# Editing a minibinder against an FHA domain-containing protein from Planctomycetota

Target sequence: MAFPDAVDSRRQSSTTLPTSTLKADPVWQSECERYVLWIDGVGAWQLCMGGQFLIGGPTLEHQAADICLLANLSRQHATLKRIREDWFIQPHAATVVSGRTITDQTLLKTGDQIKLAERVRLGFRIPSILSGSAVIDFESSHRPTQSVNGIILMTDTCLLGPRRDHHVCCPDWGDLVVLFRQDGQLRCRSKLPLKVNDVQIRDSAPLQDGAIVSCEDLRFRIEKMKDGNGPSGRST

Starting binder sequence: MDEERLERYSKLLKRMIEAAKKYSPDIDEEEFKKLARKKFDSIGPSYGDEAMDEIMKLLDENPDEVFLIITSQRR

In silico complex, binder last:
Amino acid sequence: MAFPDAVDSRRQSSTTLPTSTLKADPVWQSECERYVLWIDGVGAWQLCMGGQFLIGGPTLEHQAADICLLANLSRQHATLKRIREDWFIQPHAATVVSGRTITDQTLLKTGDQIKLAERVRLGFRIPSILSGSAVIDFESSHRPTQSVNGIILMTDTCLLGPRRDHHVCCPDWGDLVVLFRQDGQLRCRSKLPLKVNDVQIRDSAPLQDGAIVSCEDLRFRIEKMKDGNGPSGRST
Amino acid sequence: MDEERLERYSKLLKRMIEAAKKYSPDIDEEEFKKLARKKFDSIGPSYGDEAMDEIMKLLDENPDEVFLIITSQRR
Repeated sequence: MAFPDAVDSRRQSSTTLPTSTLKADPVWQSECERYVLWIDGVGAWQLCMGGQFLIGGPTLEHQAADICLLANLSRQHATLKRIREDWFIQPHAATVVSGRTITDQTLLKTGDQIKLAERVRLGFRIPSILSGSAVIDFESSHRPTQSVNGIILMTDTCLLGPRRDHHVCCPDWGDLVVLFRQDGQLRCRSKLPLKVNDVQIRDSAPLQDGAIVSCEDLRFRIEKMKDGNGPSGRST
Repeated sequence: MDEERLERYSKLLKRMIEAAKKYSPDIDEEEFKKLARKKFDSIGPSYGDEAMDEIMKLLDENPDEVFLIITSQRR
């Protein structure tokens, strides 16, 4: 028979024993590669390649989240996962998807809004029917340490081009540039006569850290992000 | 109905191959079919008619883009 005792306000009214010995967050083991795309005249995007991405707030400890927002978030706030053909969000702290508070793994669809904690708002899109890659738009003022216009969750292809059904809309470009992964390498190709590091390519070319892609209509640069730090924290 | 959906899929694939031939006349049709099937399988049957309609629209407006994306999905 339970008695109506004082409710522990720090816990969500649960009567479970306080497990003070198991309070530390588990170490996040990132399995993604991260890049920054710097697109002349358009902006910058964080490109995350993988199947699973942790979103969280800042930490002074070891591994930061894959998507680290300068905001009052849990250090491990939510995980975005690609499972087969779909994207899911797994909340670890207060999370709302399109007005509904979620407590377990939830499907994300184009147009969904994600609210993390009280004030962080993100938009979710899958712009192209022919690509499983998704885009995270910032709908509040919160950003990663590396100032970017958005985040690309890349699975198969990433489309940079002049239309709004591309992952990044580059209105003044003459045609599409496709980023894709082949044999473990990030590569690019296009109908446009691209140069990579001033060398004309034929079909496709690998994009290594610091690669510059250009032609008459466009120029962009890709820079690999280091573990635990953004591009601004690497090297020198 | 599965038969009607299969007919729509067959027509869509035929249009994709026709567009790909216009863009790349020496295309290996059987290889392209394999790549296109892989993409459609990844979209899944739950998108059915709506996905086919969107791909048809893309083929009408930007057929070379369909070719480029489909042929970029190799491992």

Every structure and binding outcome here is a prediction from a modeled target–binder complex, not a measurement.

## N62H

What happens when histidine replaces the binder's N62, in the loop before helix 4?

N62H ranks about the same as the starting design, which remains the baseline. Asparagine hydrogen-bonds to the target's R163 and packs against it, and histidine does both too. The similar ranking plausibly reflects one polar side chain doing the work of another. A new salt bridge from the binder's R75 to the target's D183 brings no evident benefit.

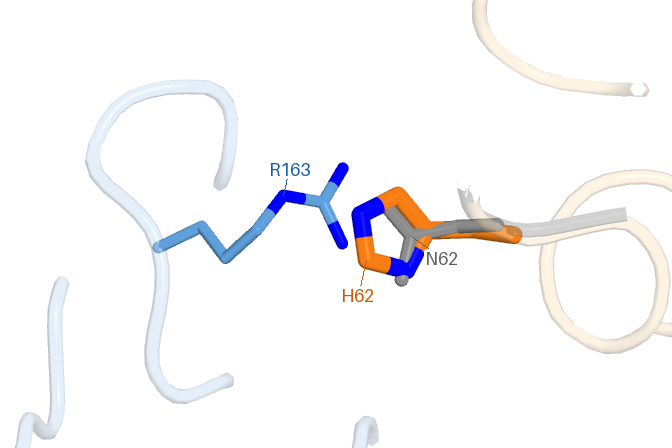
N62H beside the target's R163, with the old side chain in gray, the new one in orange and the target in blue. Throughout, dashed lines are the polar contacts of just the one model drawn; the description keeps to bonds found in a majority of the models.

## S72Q

How does the design fare with glutamine in place of S72, on the binder's helix 4?

S72Q underperforms the baseline in silico and is dropped. Serine rests against the target's F180 and hydrogen-bonds to R189, both strand residues. Glutamine touches both but loses the hydrogen bond. Although it is also polar, its amide sits farther from the backbone, so the likely lesson is that this site suits a short side chain.

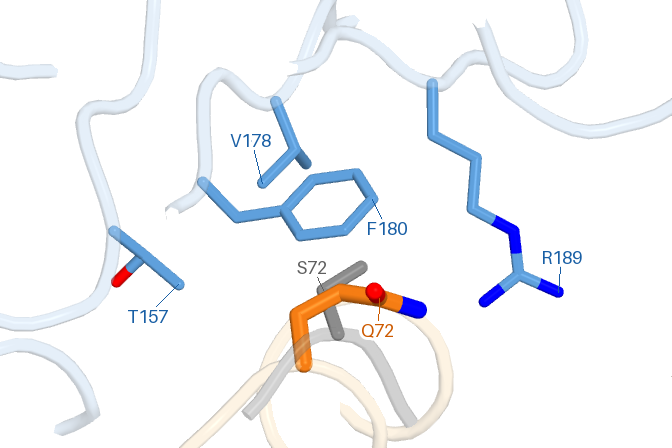
S72Q with the target's T157, V178, F180 and R189.

## R75S

What comes of changing the binder's C-terminal arginine to serine?

R75S leaves the ranking essentially unchanged, and the baseline stands. R75 makes a backbone-to-backbone hydrogen bond with the target's D183, whereas S75 only grazes R181 and D183. The binder's N62 also stops packing against the target's R163. Neither loss registers, which suggests that the tip of the chain contributes little.

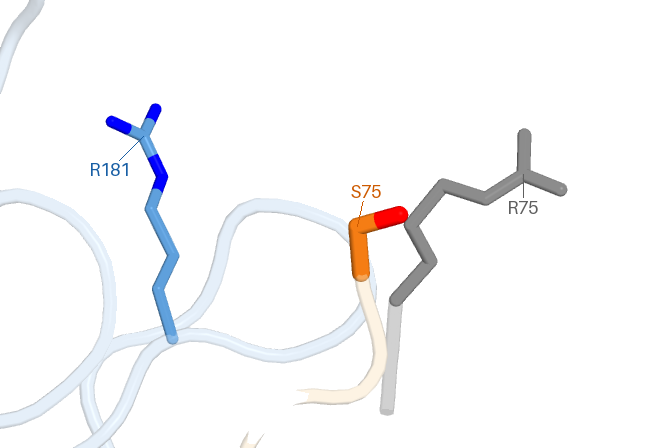
R75S near the target's R181.

## K39D+A51F+R75Q

How does the binder respond to aspartate at 39 in helix 2, phenylalanine at 51 in helix 3 and glutamine at its C-terminus?

The design ranks far worse, and none of the edits is kept. K39 packs against the target's L130, hydrogen-bonds to its backbone and forms a salt bridge with D156. D39 has no lasting contact with the target. F51 lies against the target's I129, as alanine does, and Q75 only brushes Q182 and D183. Elsewhere, the binder's N62 loses hold of the target's R163.

Charge reversal at 39 is a reasonable suspect, since a short acid can neither reach as lysine does nor pair with an aspartate. With three simultaneous edits, however, the blame cannot be assigned.

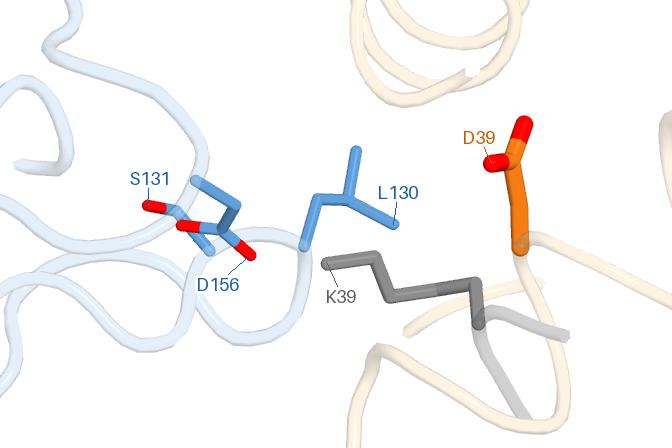
K39D with the target's L130, S131 and D156.

## Y23N

What is the effect of trading Y23, in the binder's helix 1, for asparagine?

Y23N ranks level with the baseline and is not adopted. The tyrosine packs against K191 in a target loop, while the smaller asparagine makes no steady contact. An aromatic ring can lie comfortably along a lysine's hydrocarbon chain, but this pairing appears dispensable.

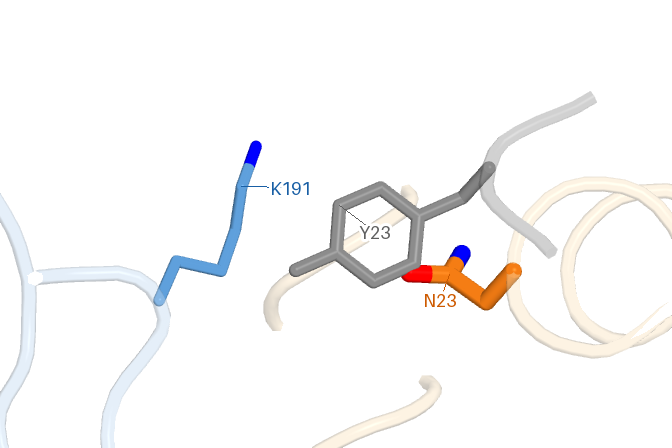
Y23N and the target's K191.

## L58Y

Where does the design rank with tyrosine replacing L58 in the binder's helix 3?

It ranks about the same, so L58 stays. Leucine packs against the target's L130. Tyrosine preserves that contact and adds a hydrogen bond to R163, while the binder's A51 loses touch with the target's I129. The gain and loss may offset each other, or both may be minor. Either way, an extra hydrogen bond does not guarantee a better rank.

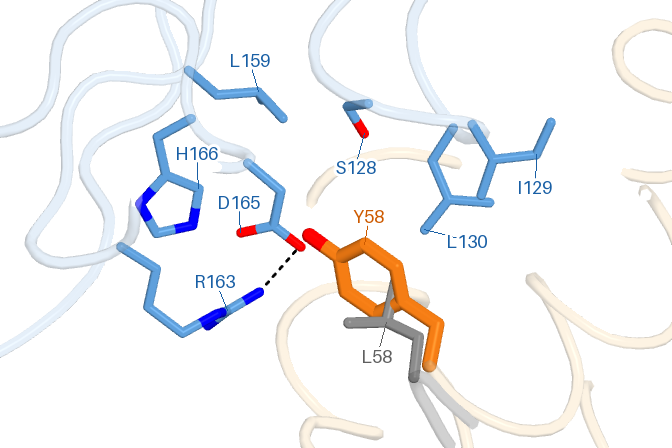
L58Y among the target's S128, I129, L130, L159, R163, D165 and H166.

## M16I

What follows when M16 in the binder's helix 1 becomes isoleucine?

M16I makes no appreciable difference to the ranking and is set aside. Neither side chain has a persistent contact with the target, and both are hydrophobic, so a neutral result is unsurprising. The binder's N62 again stops packing against the target's R163, at no apparent cost.

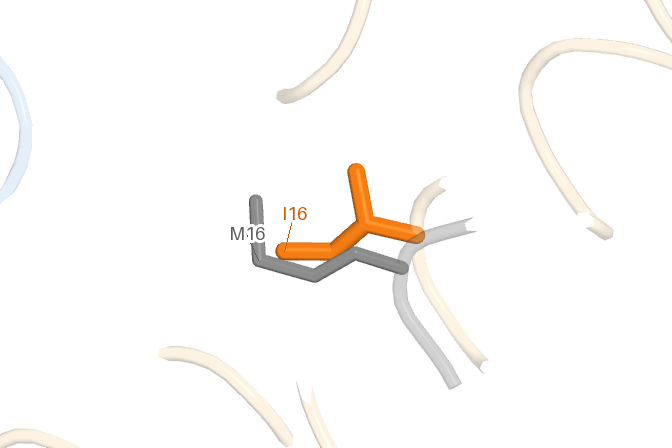
M16I, with no target residue close enough to be drawn.

## Y47K

How does lysine compare with tyrosine at 47, in the loop between the binder's helices 2 and 3?

Y47K outperforms the baseline in silico and becomes the new baseline. Tyrosine has only a glancing contact with the target's D86, and lysine has an equally faint one with E85. These contacts do not explain the gain. A positive charge near two acidic residues may be favorable, but that is an inference from general chemistry.

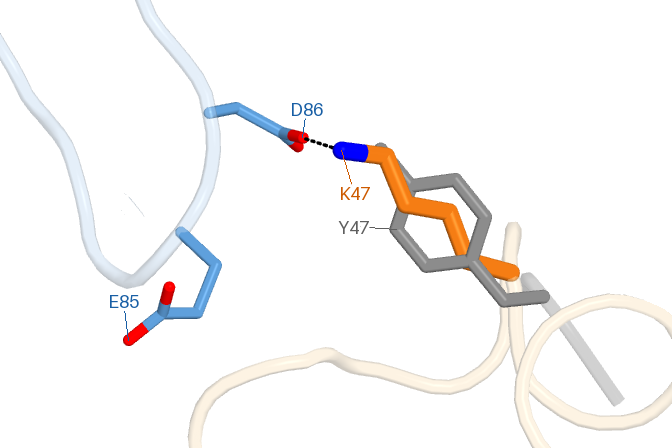
Y47K near the target's E85 and D86.

## E65M

With K47 in place, what does methionine do as a substitute for E65 on the binder's helix 4?

E65M ranks better and is carried forward. Glutamate forms a salt bridge with the target's R163, hydrogen-bonds to H166 and packs against L176, but it also sits near the like charge of D175. Methionine gives up the polar bonds and packs against L159, D165, H166 and L176. A flexible, uncharged side chain probably suits this partly hydrophobic patch, and it avoids repulsion from nearby acids.

The binder also shifts on the target, so the benefit may not be wholly local. Its Y23 gains packing and a hydrogen bond with the target's K191, and its I43 meets L130. Meanwhile its K39 loses a salt bridge to the target's E85 and its packing against L130.

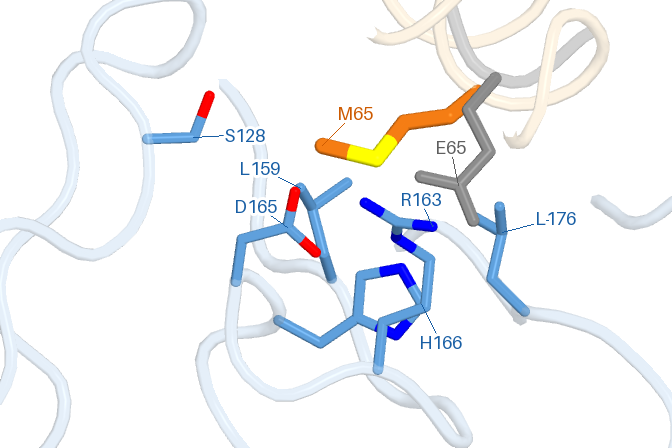
E65M with the target's S128, L159, R163, D165, H166 and L176.

## N62H

How does histidine at 62 fare in a binder that now carries K47 and M65?

Here N62H ranks far worse, and the baseline keeps asparagine. N62 packs against the target's R163, but H62 instead hydrogen-bonds to D175 and packs against L176. The binder moves to a different pose, in which its Y23 leaves the target's K191 and its I43 leaves L130. Its K39 regains a salt bridge with the target's E85 but comes close to the positive R82.

The same edit is neutral in the starting design, where histidine stays on R163. The penalty therefore seems tied to this rearrangement more than to histidine itself.

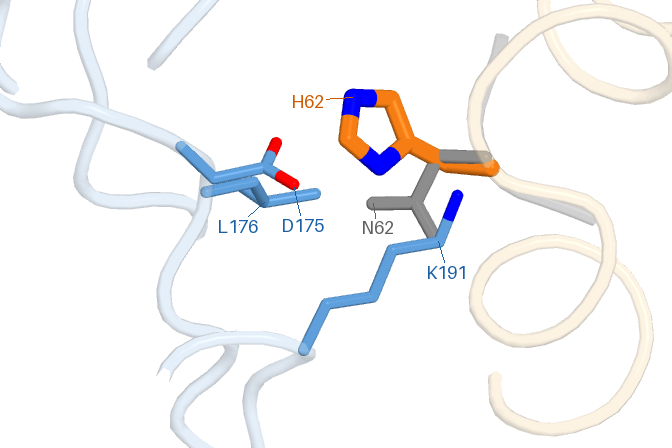
N62H with the target's D175, L176 and K191, the old binder being laid onto the new pose.

## I55V+Q73L+R74P

What results from valine at 55 in the binder's helix 3, together with leucine and proline at 73 and 74 in its tail?

The combination outperforms the baseline in silico, and all three edits are kept. V55 packs against the target's L130, as isoleucine does. In the old tail, Q73 makes a backbone hydrogen bond to the target's Q182, while R74 hydrogen-bonds to the backbone of T155 and lies against the similarly charged R181. In the new tail, L73 and P74 both pack against the target's D156.

Elsewhere, the binder's K39 recovers its salt bridge with the target's E85 and its packing against L130, while the binder's I43 and E54 stop packing against L130. Relief of arginine–arginine repulsion, a stiffer tail and the restored K39 contacts could each help, but no single edit can be credited.

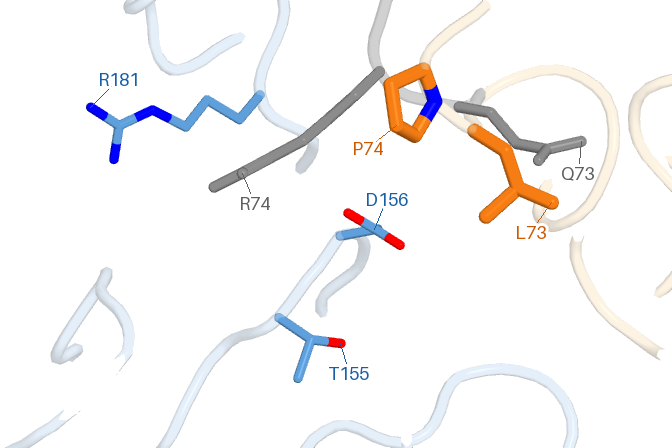
R74P and Q73L with the target's T155, D156 and R181.

## K39L+P45A+N62H

How does the design rank with leucine at 39, alanine at loop position 45 and histidine at 62?

It underperforms the baseline by a wide margin in silico and is discarded. K39 packs against the target's E85 and L130, forms a salt bridge with E85 and hydrogen-bonds to the backbone of L130 and S131. Leucine, with no charged tip, retains only the packing against L130. The binder's S42, I43 and K47 also lose contacts with the target's E85.

Position 45 has no steady target contact as either proline or alanine, and H62 trades packing against the target's R163 for a hydrogen bond to it. Losing the lysine's polar network is a plausible cause, consistent with the design containing K39D. Still, neither design isolates position 39, and the other edits may contribute.

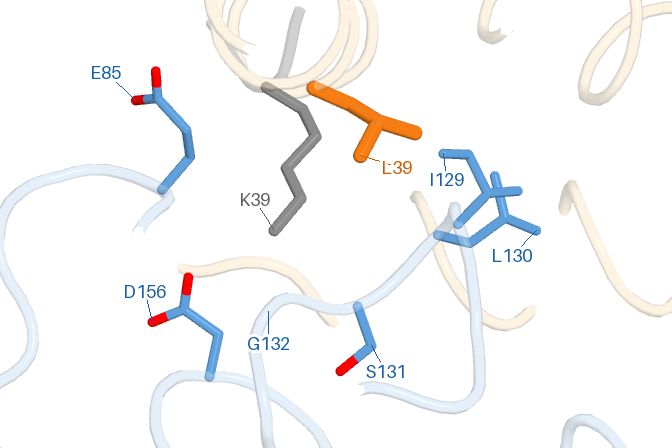
K39L with the target's E85, I129, L130, S131, G132 and D156.

## Y23M

What does methionine do in place of the binder's Y23?

The ranking holds roughly steady with Y23M, and tyrosine is retained. Y23 packs against the target's K191, whereas M23 forms no stable contact. Together with Y23N, this suggests that the contact can be given up cheaply, whether the replacement is polar or hydrophobic.

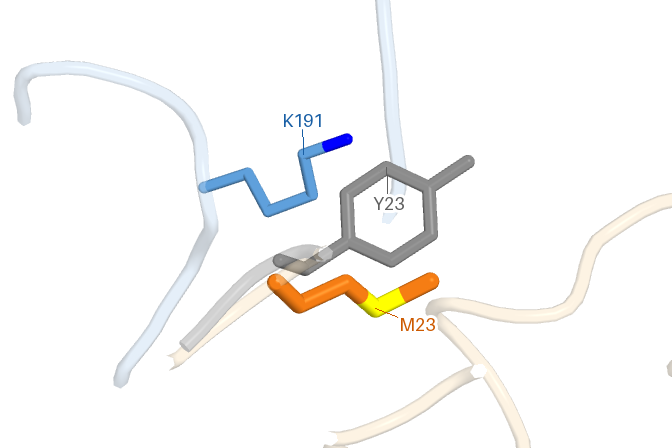
Y23M and the target's K191.

## I69L

How does the design respond when I69 on the binder's helix 4 becomes its isomer, leucine?

I69L ranks worse, so isoleucine stays. I69 packs against the target's L130, S131 and L159. Leucine keeps L130 and L159 but exchanges S131 for T157. Farther off, the binder's E54 loses its packing and hydrogen bond with the target's S128, and its K47 loses a hydrogen bond to the backbone of E85. The two side chains are alike in size and hydrophobicity, so the position of the branch probably matters for seating the binder.

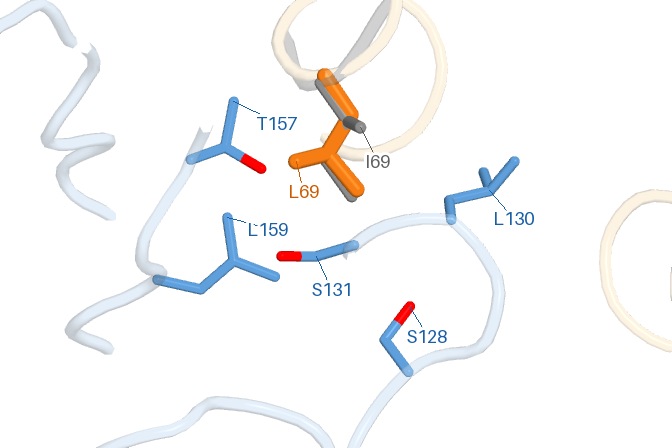
I69L with the target's S128, L130, S131, T157 and L159.

## N62H

What does histidine at 62 do once V55, L73 and P74 are also present?

This time N62H ranks on a par with the baseline, which is left unchanged. Histidine packs against the target's R163 just as asparagine does. As a lone edit, it is neutral when it stays on R163 and costly when the pose shifts, so its effect appears to depend on the rest of the binder.

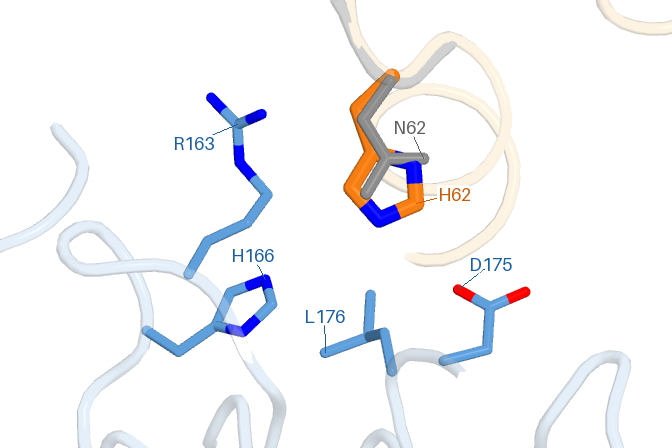
N62H with the target's R163, H166, D175 and L176.

## The best design and what the target wants

The best design carries Y47K+I55V+E65M+Q73L+R74P. It ranks far better than the starting design, and its interface is predicted with confidence.

Its sequence is: MDEERLERYSKLLKRMIEAAKKYSPDIDEEEFKKLARKKFDSIGPSKGDEAMDEVMKLLDENPDMVFLIITSLPR

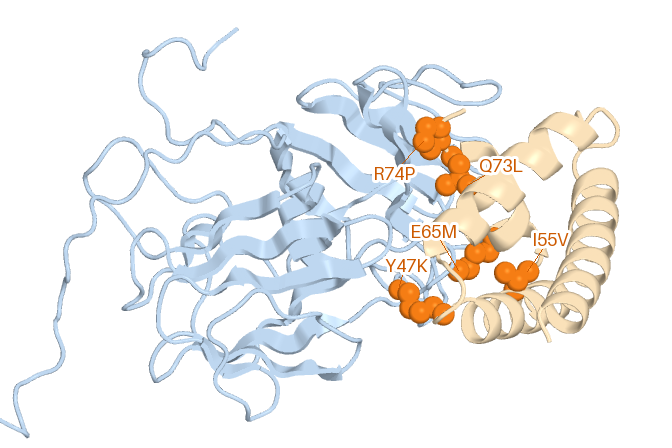
The whole final complex, with the target in pale blue, the binder in pale orange and the side chains that differ from the start as orange spheres.

The predictions favor a hydrophobic center built on the binder's helix 4. Its M65, L68 and I69 cover the target's L159, L176 and V178, while its F40, V55, V66 and I69 gather around the target's L130. Methionine is preferred to glutamate at 65, and isoleucine to leucine at 69. At 72, a small serine that hydrogen-bonds to the target's R189 ranks above glutamine.

At the target's acidic E85 and D86, the predictions favor positive charge. In the best design, the binder's K39 pairs with E85 and reaches the backbone of L130 and S131, and its K47 pairs with D86. The evidence for K47 comes from a lone edit, whereas that for K39 comes from combinations. The uncharged L73 and P74, resting on the target's D156, are likewise favored only as a set with V55.

The tested edits at binder positions 16, 23, 58 and 75 change little on their own. The predictions argue against lengthening the side chain at 72 to glutamine, swapping in leucine at 69 and, more tentatively, removing the lysine at 39. Histidine at 62 offers no predicted gain and, in one background, comes with a shifted pose and a much worse rank.